The target is 60S ribosomal protein L22 from Pezizomycotina.

Target sequence: MAPATKKSGAAAKKGQKVTKKFIINCSQPVNDKIFDIQAFEKFLHDRIKVEGRTGNLGDTVAISQQGDGKIEVIAHQEFSGRYLKYLTKKFLKKQQLRDWLRVVSTSKGVYELRFFNVVNDEAEDDDE

Starting minibinder sequence: DEELEEFAEFLEILFRILAIYIRRLRNSSGASKEYREKNIRMIKKVLIRIMEAVYEIEEAANQ

The predicted pose of the binder on its target:
Amino acid sequence: MAPATKKSGAAAKKGQKVTKKFIINCSQPVNDKIFDIQAFEKFLHDRIKVEGRTGNLGDTVAISQQGDGKIEVIAHQEFSGRYLKYLTKKFLKKQQLRDWLRVVSTSKGVYELRFFNVVNDEAEDDDE
Amino acid sequence: DEELEEFAEFLEILFRILAIYIRRLRNSSGASKEYREKNIRMIKKVLIRIMEAVYEIEEAANQ
């Protein structure tokens, strides 16, 4: 074997500062008392796969509540917003809320739960 | 038991969703006709789901 060859390079890359931050704003349905944000946080913790395994986030993916009904997900590995959006939709389906709530991307890495057909901007269009 | 409690909690959530859409319909005088029609459709969907939940609770409470 391996007299300490080539491992140092891999360890240096494993020092990864590839960090992505995502926000899921659940404030509206939380304030309306139709959405259990603690259950959602647990669902994400249990369902996010790290190295093909669920329920084992370690220090690779951190999930926390930011207050105001927002969930923060910080990932220290490759992690797509599309995957997070998929899991959010899956939770909504599990809670049987999918017919009433949509997951909308409001900016890069920021998602929001909105009731179907209700956007503040619609009311502004009545100026015509 | 737990199933009945879970369905009861879900039913309460559905009533809250129903109230949200009713309030939005009531407050829609400045909105488009399409917006109001969509709210009416959502009210219908919630009512249907409420009835489904009631049947599920009835089955779980079978004596």
């Amino acid at each position: 074997m391996a007299p300490a060859t080539k491992k140092s390079g891999a360890a240096a890359k494993k020092g990864q500062k590839v960090t992505k931050k995502f926000i899921i704003n659940c404030s509206q349905p939380v304030n309306d008392k139709i959405f259990d944000i603690q259950a959602f946080e647990k669902f994400l913790h249990d369902r996010i796969k790290v190295e093909g395994r669920t329920g084992n986030l370690g220090d690779t993916v951190a999930i926390s509540q930011q207050g105001d009904g927002k969930i923060e997900v910080i990932a220290h590995q490759e992690f797509s917003g599309r995957y997070l959006k998929y899991l959010t939709k899956k939770f909504l389906k599990k809670q049987q809320l999918r017919d009433w709530l949509r997951v909308v991307s409001t900016s890069k890495g920021v998602y929001e739960l909105r009731f179907f057909n209700v956007v503040n901007d619609e009311a502004e269009d009545d100026d015509e | 038991d737990e199933e009945l409690e879970e369905f009861a909690e879900f039913l309460e959530i559905l009533f809250r969703i129903l109230a949200i859409y009713i309030r939005r319909l009531r407050n829609s005088s400045g909105a488009s006709k399409e917006y109001r029609e969509k709210n009416i459709r959502m009210i219908k969907k919630v009512l249907i789901r409420i009835m489904e939940a009631v049947y599920e609770i009835e089955e779980a409470a079978n004596q």

Every structure and binding outcome here is a computed prediction, not a measurement.

What do I17F and G30R do to the binder's engagement with the target? They are predicted to weaken it, so the starting design remains the baseline, the best design so far. In the binder's first helix, I17 rests against target I34 and W100, while G30 sits in a loop with no steady contact. The variant cannot be placed confidently on the target. A phenylalanine ring may be too bulky at 17, but the loop mutation could also matter.

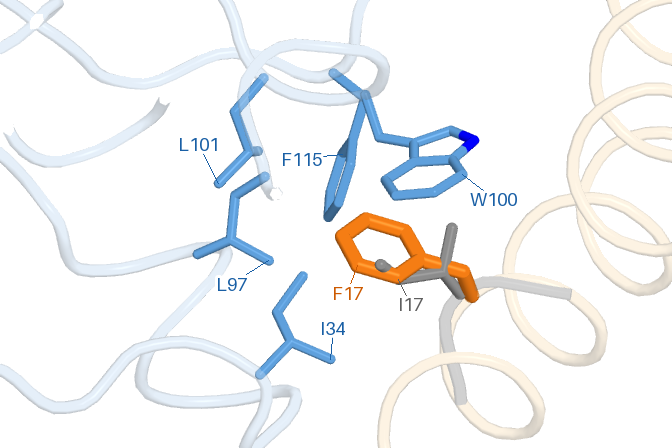
I17F beside target I34, W100 and F115, with the old side chain in gray, the new one in orange and target residues in blue. The close-ups each come from a single predicted structure, whose polar contacts are dashed; only those that persist from model to model count as bonds in the text.

Does the binder do better with K45H and R49E? No, its predicted binding is far worse. Both original residues reach from the second helix to target W100, with K45 also meeting target D99 and R49 hydrogen bonding to target Q96. The variant has no reliable pose, but removing positive charges and adding a negative one near the target's acidic D99 is a plausible cause.

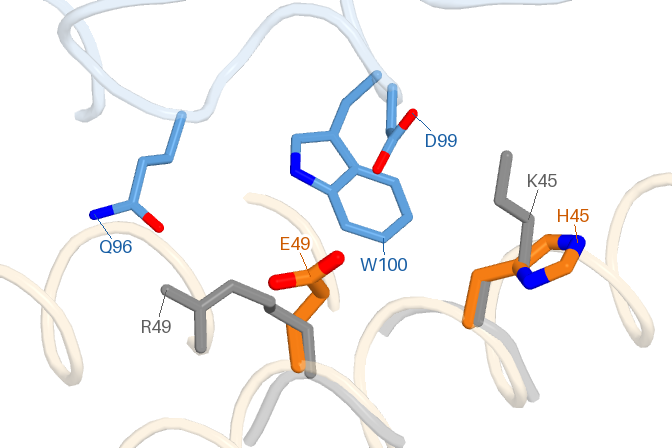
K45H and R49E, laid onto the baseline's pose, with target Q96, D99 and W100.

Which is expected to bind more tightly, the baseline or a variant with I20Y and K38F? The variant, by a wide margin, and both mutations are carried forward. In the second helix, K38 meets only target N117, whereas F38 lies across F116, N117 and V118. Y20 keeps the isoleucine's contact with target F115 and gives up D32. Binder I17 and Y21 also reach F115 now, and binder R24 meets N117. Aromatic rings probably suit this largely hydrophobic stretch, though neither mutation can be credited alone.

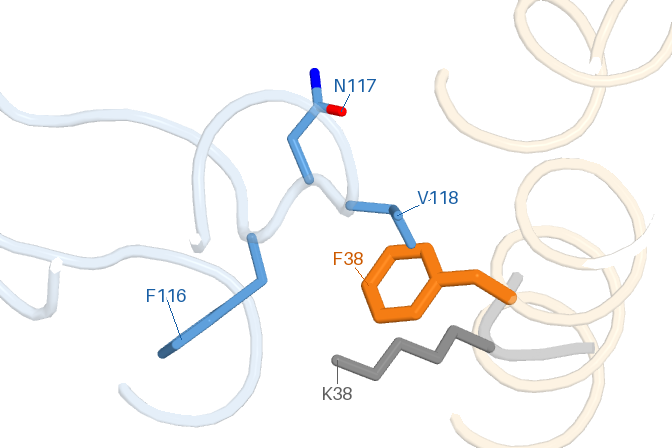
K38F with target F116, N117 and V118.

If only variants that improve binding are worth keeping, does one with N39Q and V46A qualify? It does: predicted binding goes up, and it becomes the baseline. In the second helix, N39 has no steady contact, but glutamine, one carbon longer, hydrogen bonds to the backbone of target N117. A46 only grazes target W100, where valine sat against it, and binder I17 loses target F115. The new bond may outweigh the lost packing, or a small residue may simply fit better at 46.

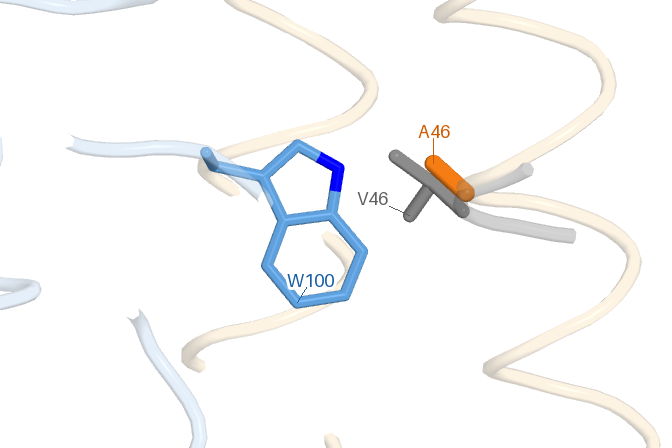
V46A with target W100.

Is binding stronger or weaker with Y20H and R24L? Neither; it is predicted to be about equal, and the baseline stays. Histidine keeps a ring against target F115 but lacks the tyrosine's hydrogen bond to target N117. Farther along the first helix, L24 settles against N117, which arginine only brushed. A loss and a gain may cancel, or both may be minor.

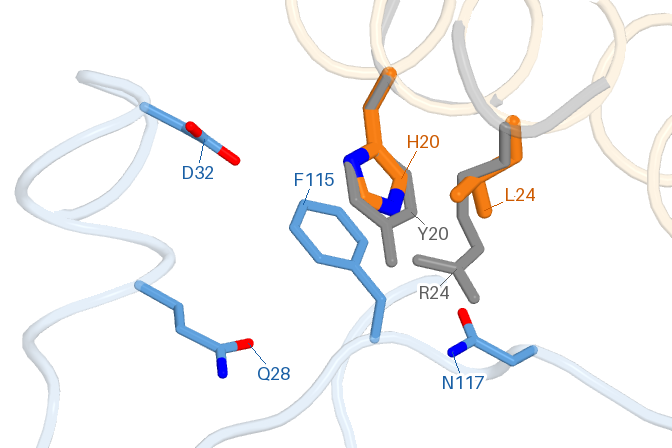
Y20H and R24L with target Q28, D32, F115 and N117.

Would F38I and A46L be expected to raise or lower binding? Lower it, most likely. I38 still meets target N117, V118 and V119 but loses the ring's contact with F116. Binder Y35 leaves V118, and binder Q39 loses its backbone hydrogen bond. L46 makes fuller contact with target W100 and binder M42 gains F116, yet these additions apparently do not compensate.

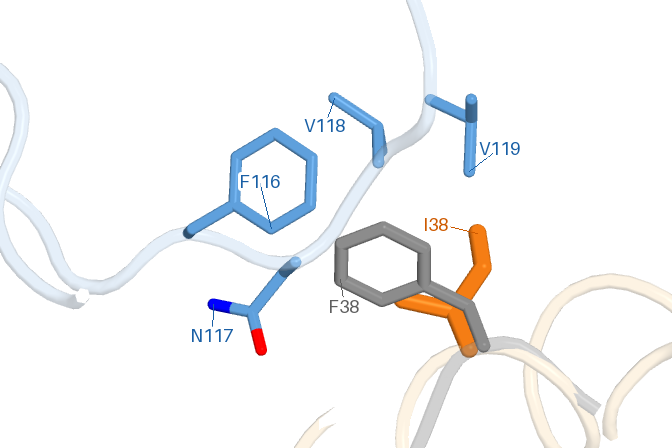
F38I with target F116, N117, V118 and V119.

How might F10N and Y20M affect engagement? The prediction is much weaker engagement. In the first helix, F10 lies against target Q96, which the small, polar N10 hardly reaches. Binder R49 trades its hydrogen bond to Q96 for a salt bridge with target D99. M20 still meets target F115 but has no hydroxyl to bond with N117, so the cost may arise at two separate sites.

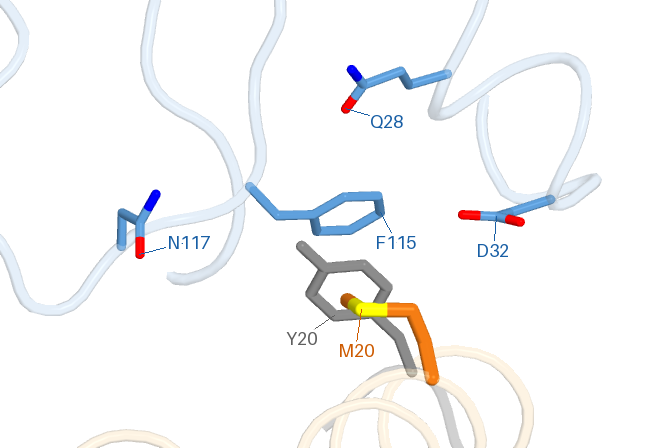
Y20M with target Q28, D32, F115 and N117.

Does the binder hold the target better with A8L and E9K? Yes, predicted binding improves, and both mutations join the baseline. Neither of these first-helix positions touches the target steadily, before or after, so the contacts do not explain the result. An effect on the helix itself or on overall charge is possible.

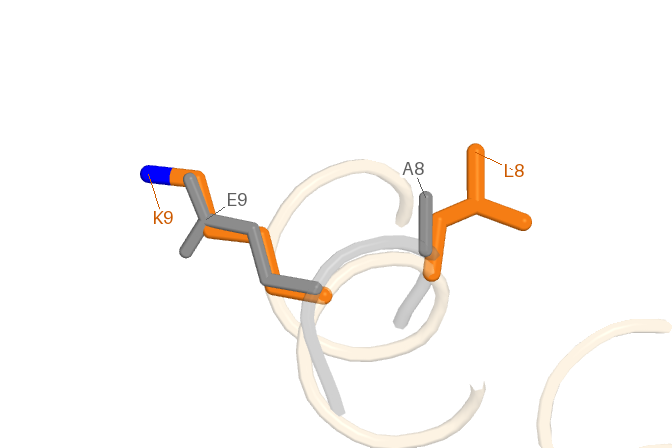
A8L and E9K, with no target residue close enough to be drawn.

Set a variant with I17M and R49F beside the baseline: which should bind more tightly? The baseline is predicted to, by far. M17 keeps target I34 and W100 and adds F115, while binder Y21 loses F115. F49 lies against target D99 and W100 but cannot supply arginine's hydrogen bond to Q96. Binder K45 gains a bond to the backbone of D99, which seems too little to offset the losses.

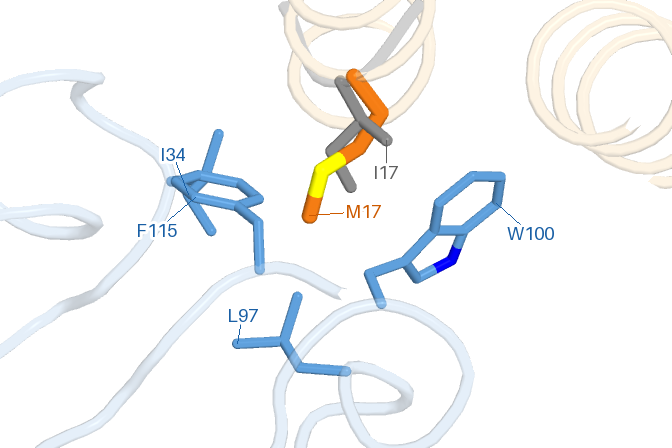
I17M with target I34, L97, W100 and F115.

On a budget reserved for improvements, do L14V and Y20T earn a place? They do not; computed binding falls sharply. Binder position 14 only skims target W100 with either residue. T20 still touches target F115 but loses the tyrosine's packing and hydrogen bond at N117, making it the likelier cause. Despite some new contacts nearby, binder Y21 also loses its packing against target F116, binder M42 leaves W100, and binder R23 loses its salt bridge to target D32.

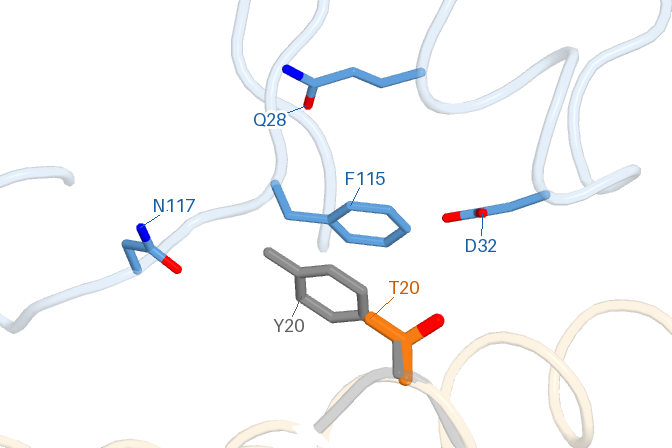
Y20T with target Q28, D32, F115 and N117.

Which word fits binding with Y21R and R23E, stronger or weaker? Weaker, and greatly so in the prediction. In the first helix, Y21 nestles among target W100, F115 and F116 and hydrogen bonds to the backbone of F116, while R23 pairs with target D32. No trustworthy pose emerges for the variant. It plausibly suffers from pushing a charge into an aromatic cluster and from facing one acid with another.

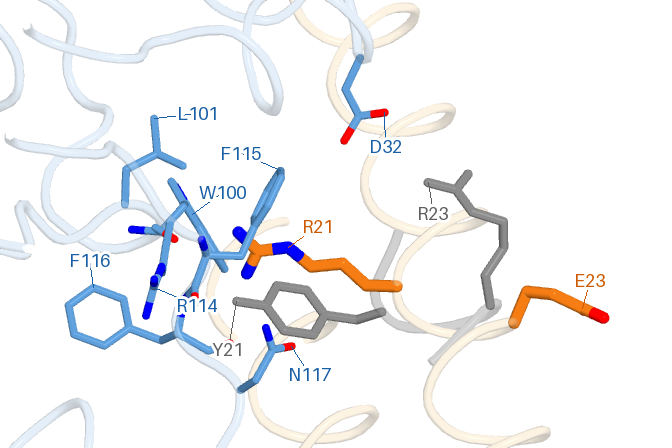
Y21R and R23E, laid onto the baseline's pose, with target D32, W100, F115 and F116.

Should I17M with R23V raise or lower binding? The pair is predicted to lower it steeply. The variant's placement is uncertain, so only the old contacts offer clues. Valine cannot replace the salt bridge from binder R23 to target D32, and flexible methionine may fit against target I34 and W100 less well than branched isoleucine.

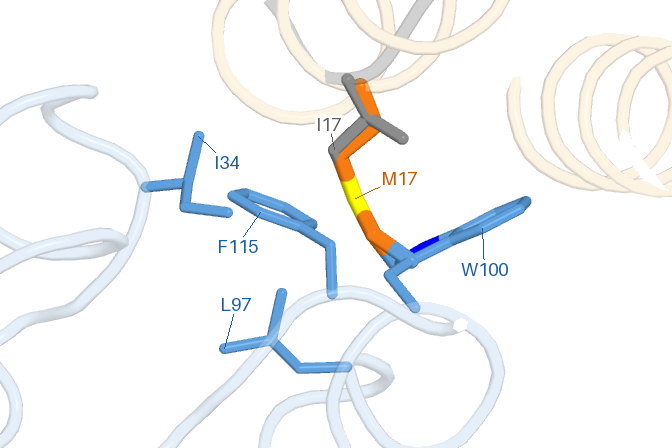
I17M with target I34, L97, W100 and F115.

What follows for engagement when I17M is paired with A46K? It is predicted to be far weaker, again without a dependable pose. In this baseline, binder A46 and I17 both sit against target W100, and a long, charged lysine may crowd that ring. I17M has appeared only alongside other mutations, so its own cost is unknown.

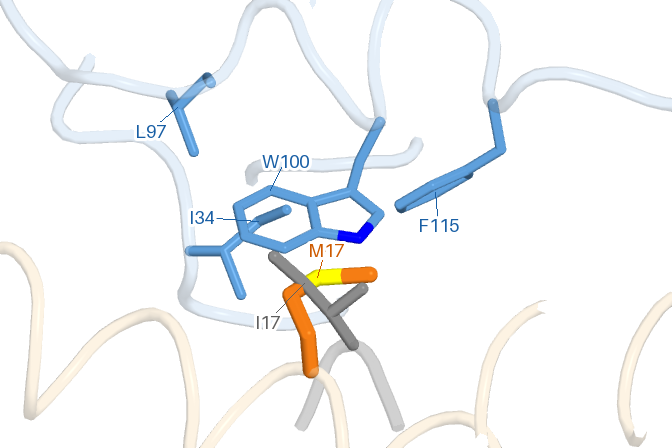
I17M shown among target I34, L97, W100 and F115.

Is the target bound better with F38M and K45I? No, modelled binding is far worse. F38 spans target F116 through V119 and reaches E122, whereas M38 makes only glancing contacts. I45 keeps target W100 but loses D99, a natural partner for lysine. Binder R41 also loses its salt bridge to E122, and binder R49 swaps target Q96 for D99. Being hydrophobic seems insufficient at 38, although K45I may share the blame.

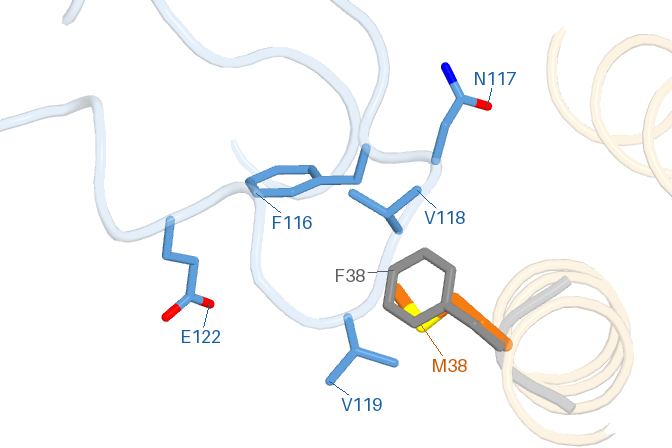
F38M with target F116, N117, V118, V119 and E122.

Between the baseline and a variant with F10N and R16K, which binds more tightly? The baseline, according to the prediction. In the first helix, K16 preserves arginine's contacts with target K33 and I34, including the hydrogen bond to the K33 backbone. N10 again scarcely meets target Q96, binder R49 again shifts to target D99, and binder Y21 loses packing against target F116. The repeated shift suggests that F10 helps keep R49 on Q96.

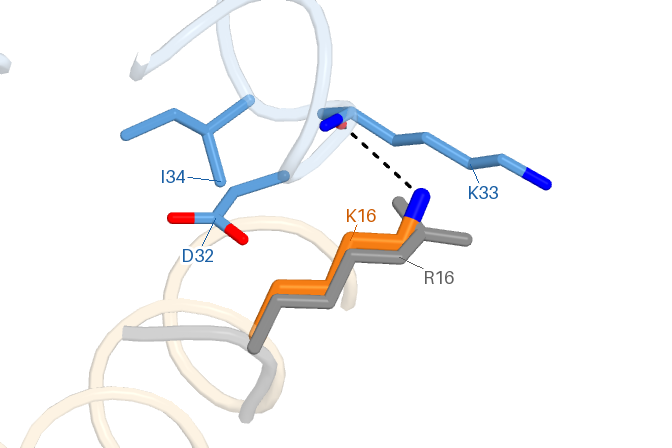
R16K with target D32, K33 and I34.

If a step must improve binding to be kept, does Y20H with Y21F pass? It does not; predicted binding goes down. H20 keeps target F115 but loses N117. F21 keeps target W100 and F115 but loses F116, including the backbone hydrogen bond, which binder R24 now makes instead. Since Y20H was tolerated in an earlier pairing, the missing hydroxyl at 21 is a reasonable suspect.

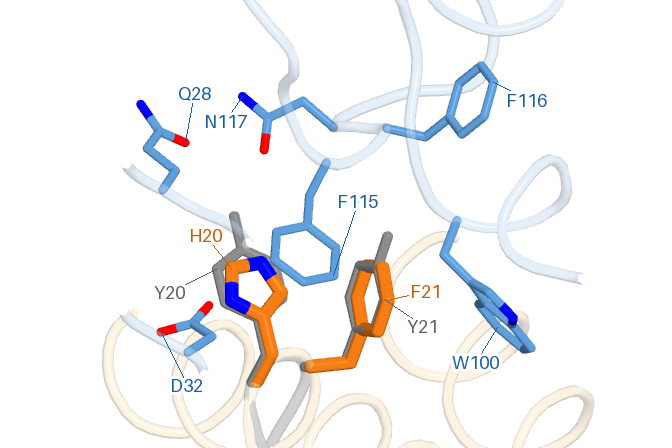
Y20H and Y21F with target W100, F115, F116 and N117.

Stronger or weaker: how does binding come out with I17F and Y20T? Much weaker in the prediction, with no clear placement on the target. Each mutation has already appeared in a losing pair. Phenylalanine may overfill the space beside target I34 and W100, while threonine is probably too short to bridge target F115 and N117 as tyrosine does.

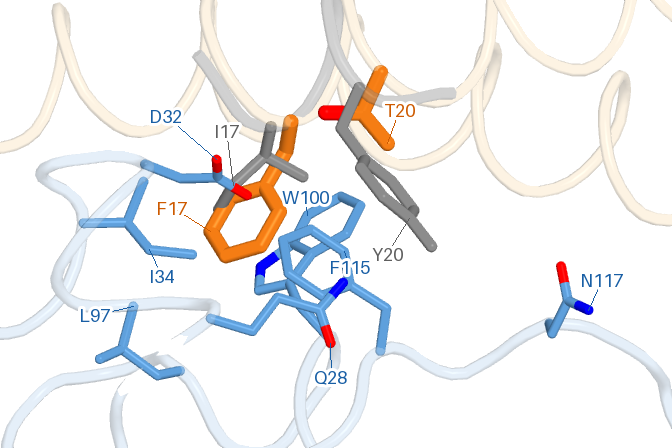
I17F and Y20T with target I34, W100, F115 and N117.

Would you expect F38W and A46M to raise or lower binding? They are predicted to lower it a great deal. Despite its larger ring, W38 meets only target N117, V118 and V119, losing F116 and E122. M46 touches target W100 as alanine did, but binder Y21 loses W100 and binder K45 loses target D99. The added bulk may disturb the fit of neighboring side chains.

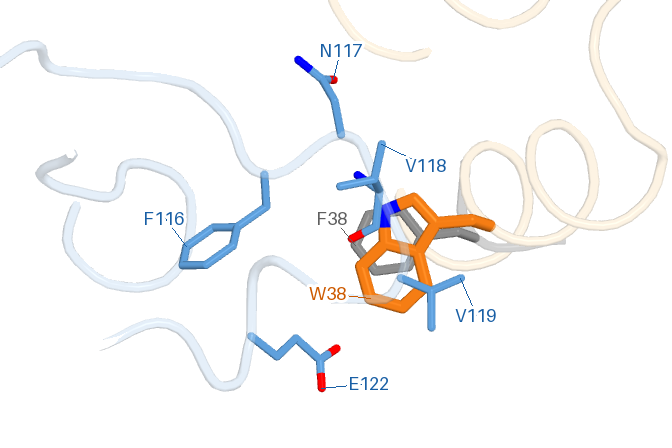
F38W with target F116, N117, V118, V119 and E122.

What becomes of engagement with I13F and R24Q? It is predicted to weaken severely. In the first helix, F13 keeps target I34 and adds L97, but nearby binder R16 loses its bond to the backbone of target K33. Q24 only brushes target N117, where arginine made a hydrogen bond. Binder Y21's packing against target F116 and binder R41's salt bridge to target E122 also disappear, and the contacts gained elsewhere apparently cannot make up the difference.

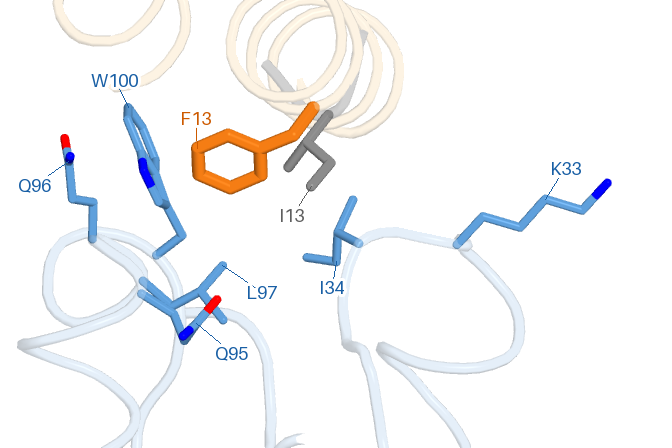
I13F with target K33, I34, L97 and W100.

The best design overall comes from the eighth step. It carries A8L, E9K, I20Y, K38F, N39Q and V46A, has a confidently modelled interface, and is predicted to bind far better than the start.

Final sequence: DEELEEFLKFLEILFRILAYYIRRLRNSSGASKEYREFQIRMIKKALIRIMEAVYEIEEAANQ

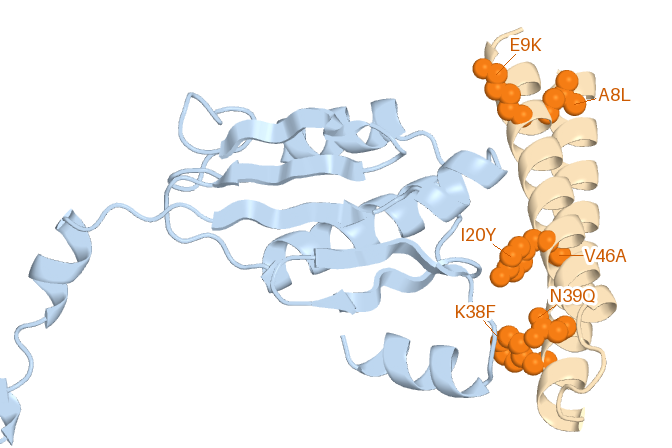
The whole final complex, with the target in pale blue, the binder in pale orange and side chains that differ from the start as orange spheres.

Because every step changes two residues, preferences at single positions are inferences. Along the target's stretch from F115 to V119, the predictions favor aromatic binder residues: tyrosine at 20 (histidine is tolerated in one pairing), tyrosine at 21 and phenylalanine at 38. Binder Q39 and R24 add hydrogen bonds to target N117. Around target I34 and W100, the predictions favor compact hydrophobic side chains, with isoleucine at binder positions 13 and 17 and alanine at 46.

Around this core, the favored design sets binder F10 and R49 against target Q96, and binder R16 against the backbone of target K33. Positive side chains at binder positions 23, 41 and 45 face the target's acidic D32, E122 and D99, respectively. Binder L8 and K9 are favored as a pair without any steady contact.

The predictions argue against adding bulk at binder positions 13, 17 or 46, removing the rings at 10, 20 or 21, and replacing F38, even with another hydrophobic residue. They also disfavor removing or reversing the positive charges at 23, 45 and 49.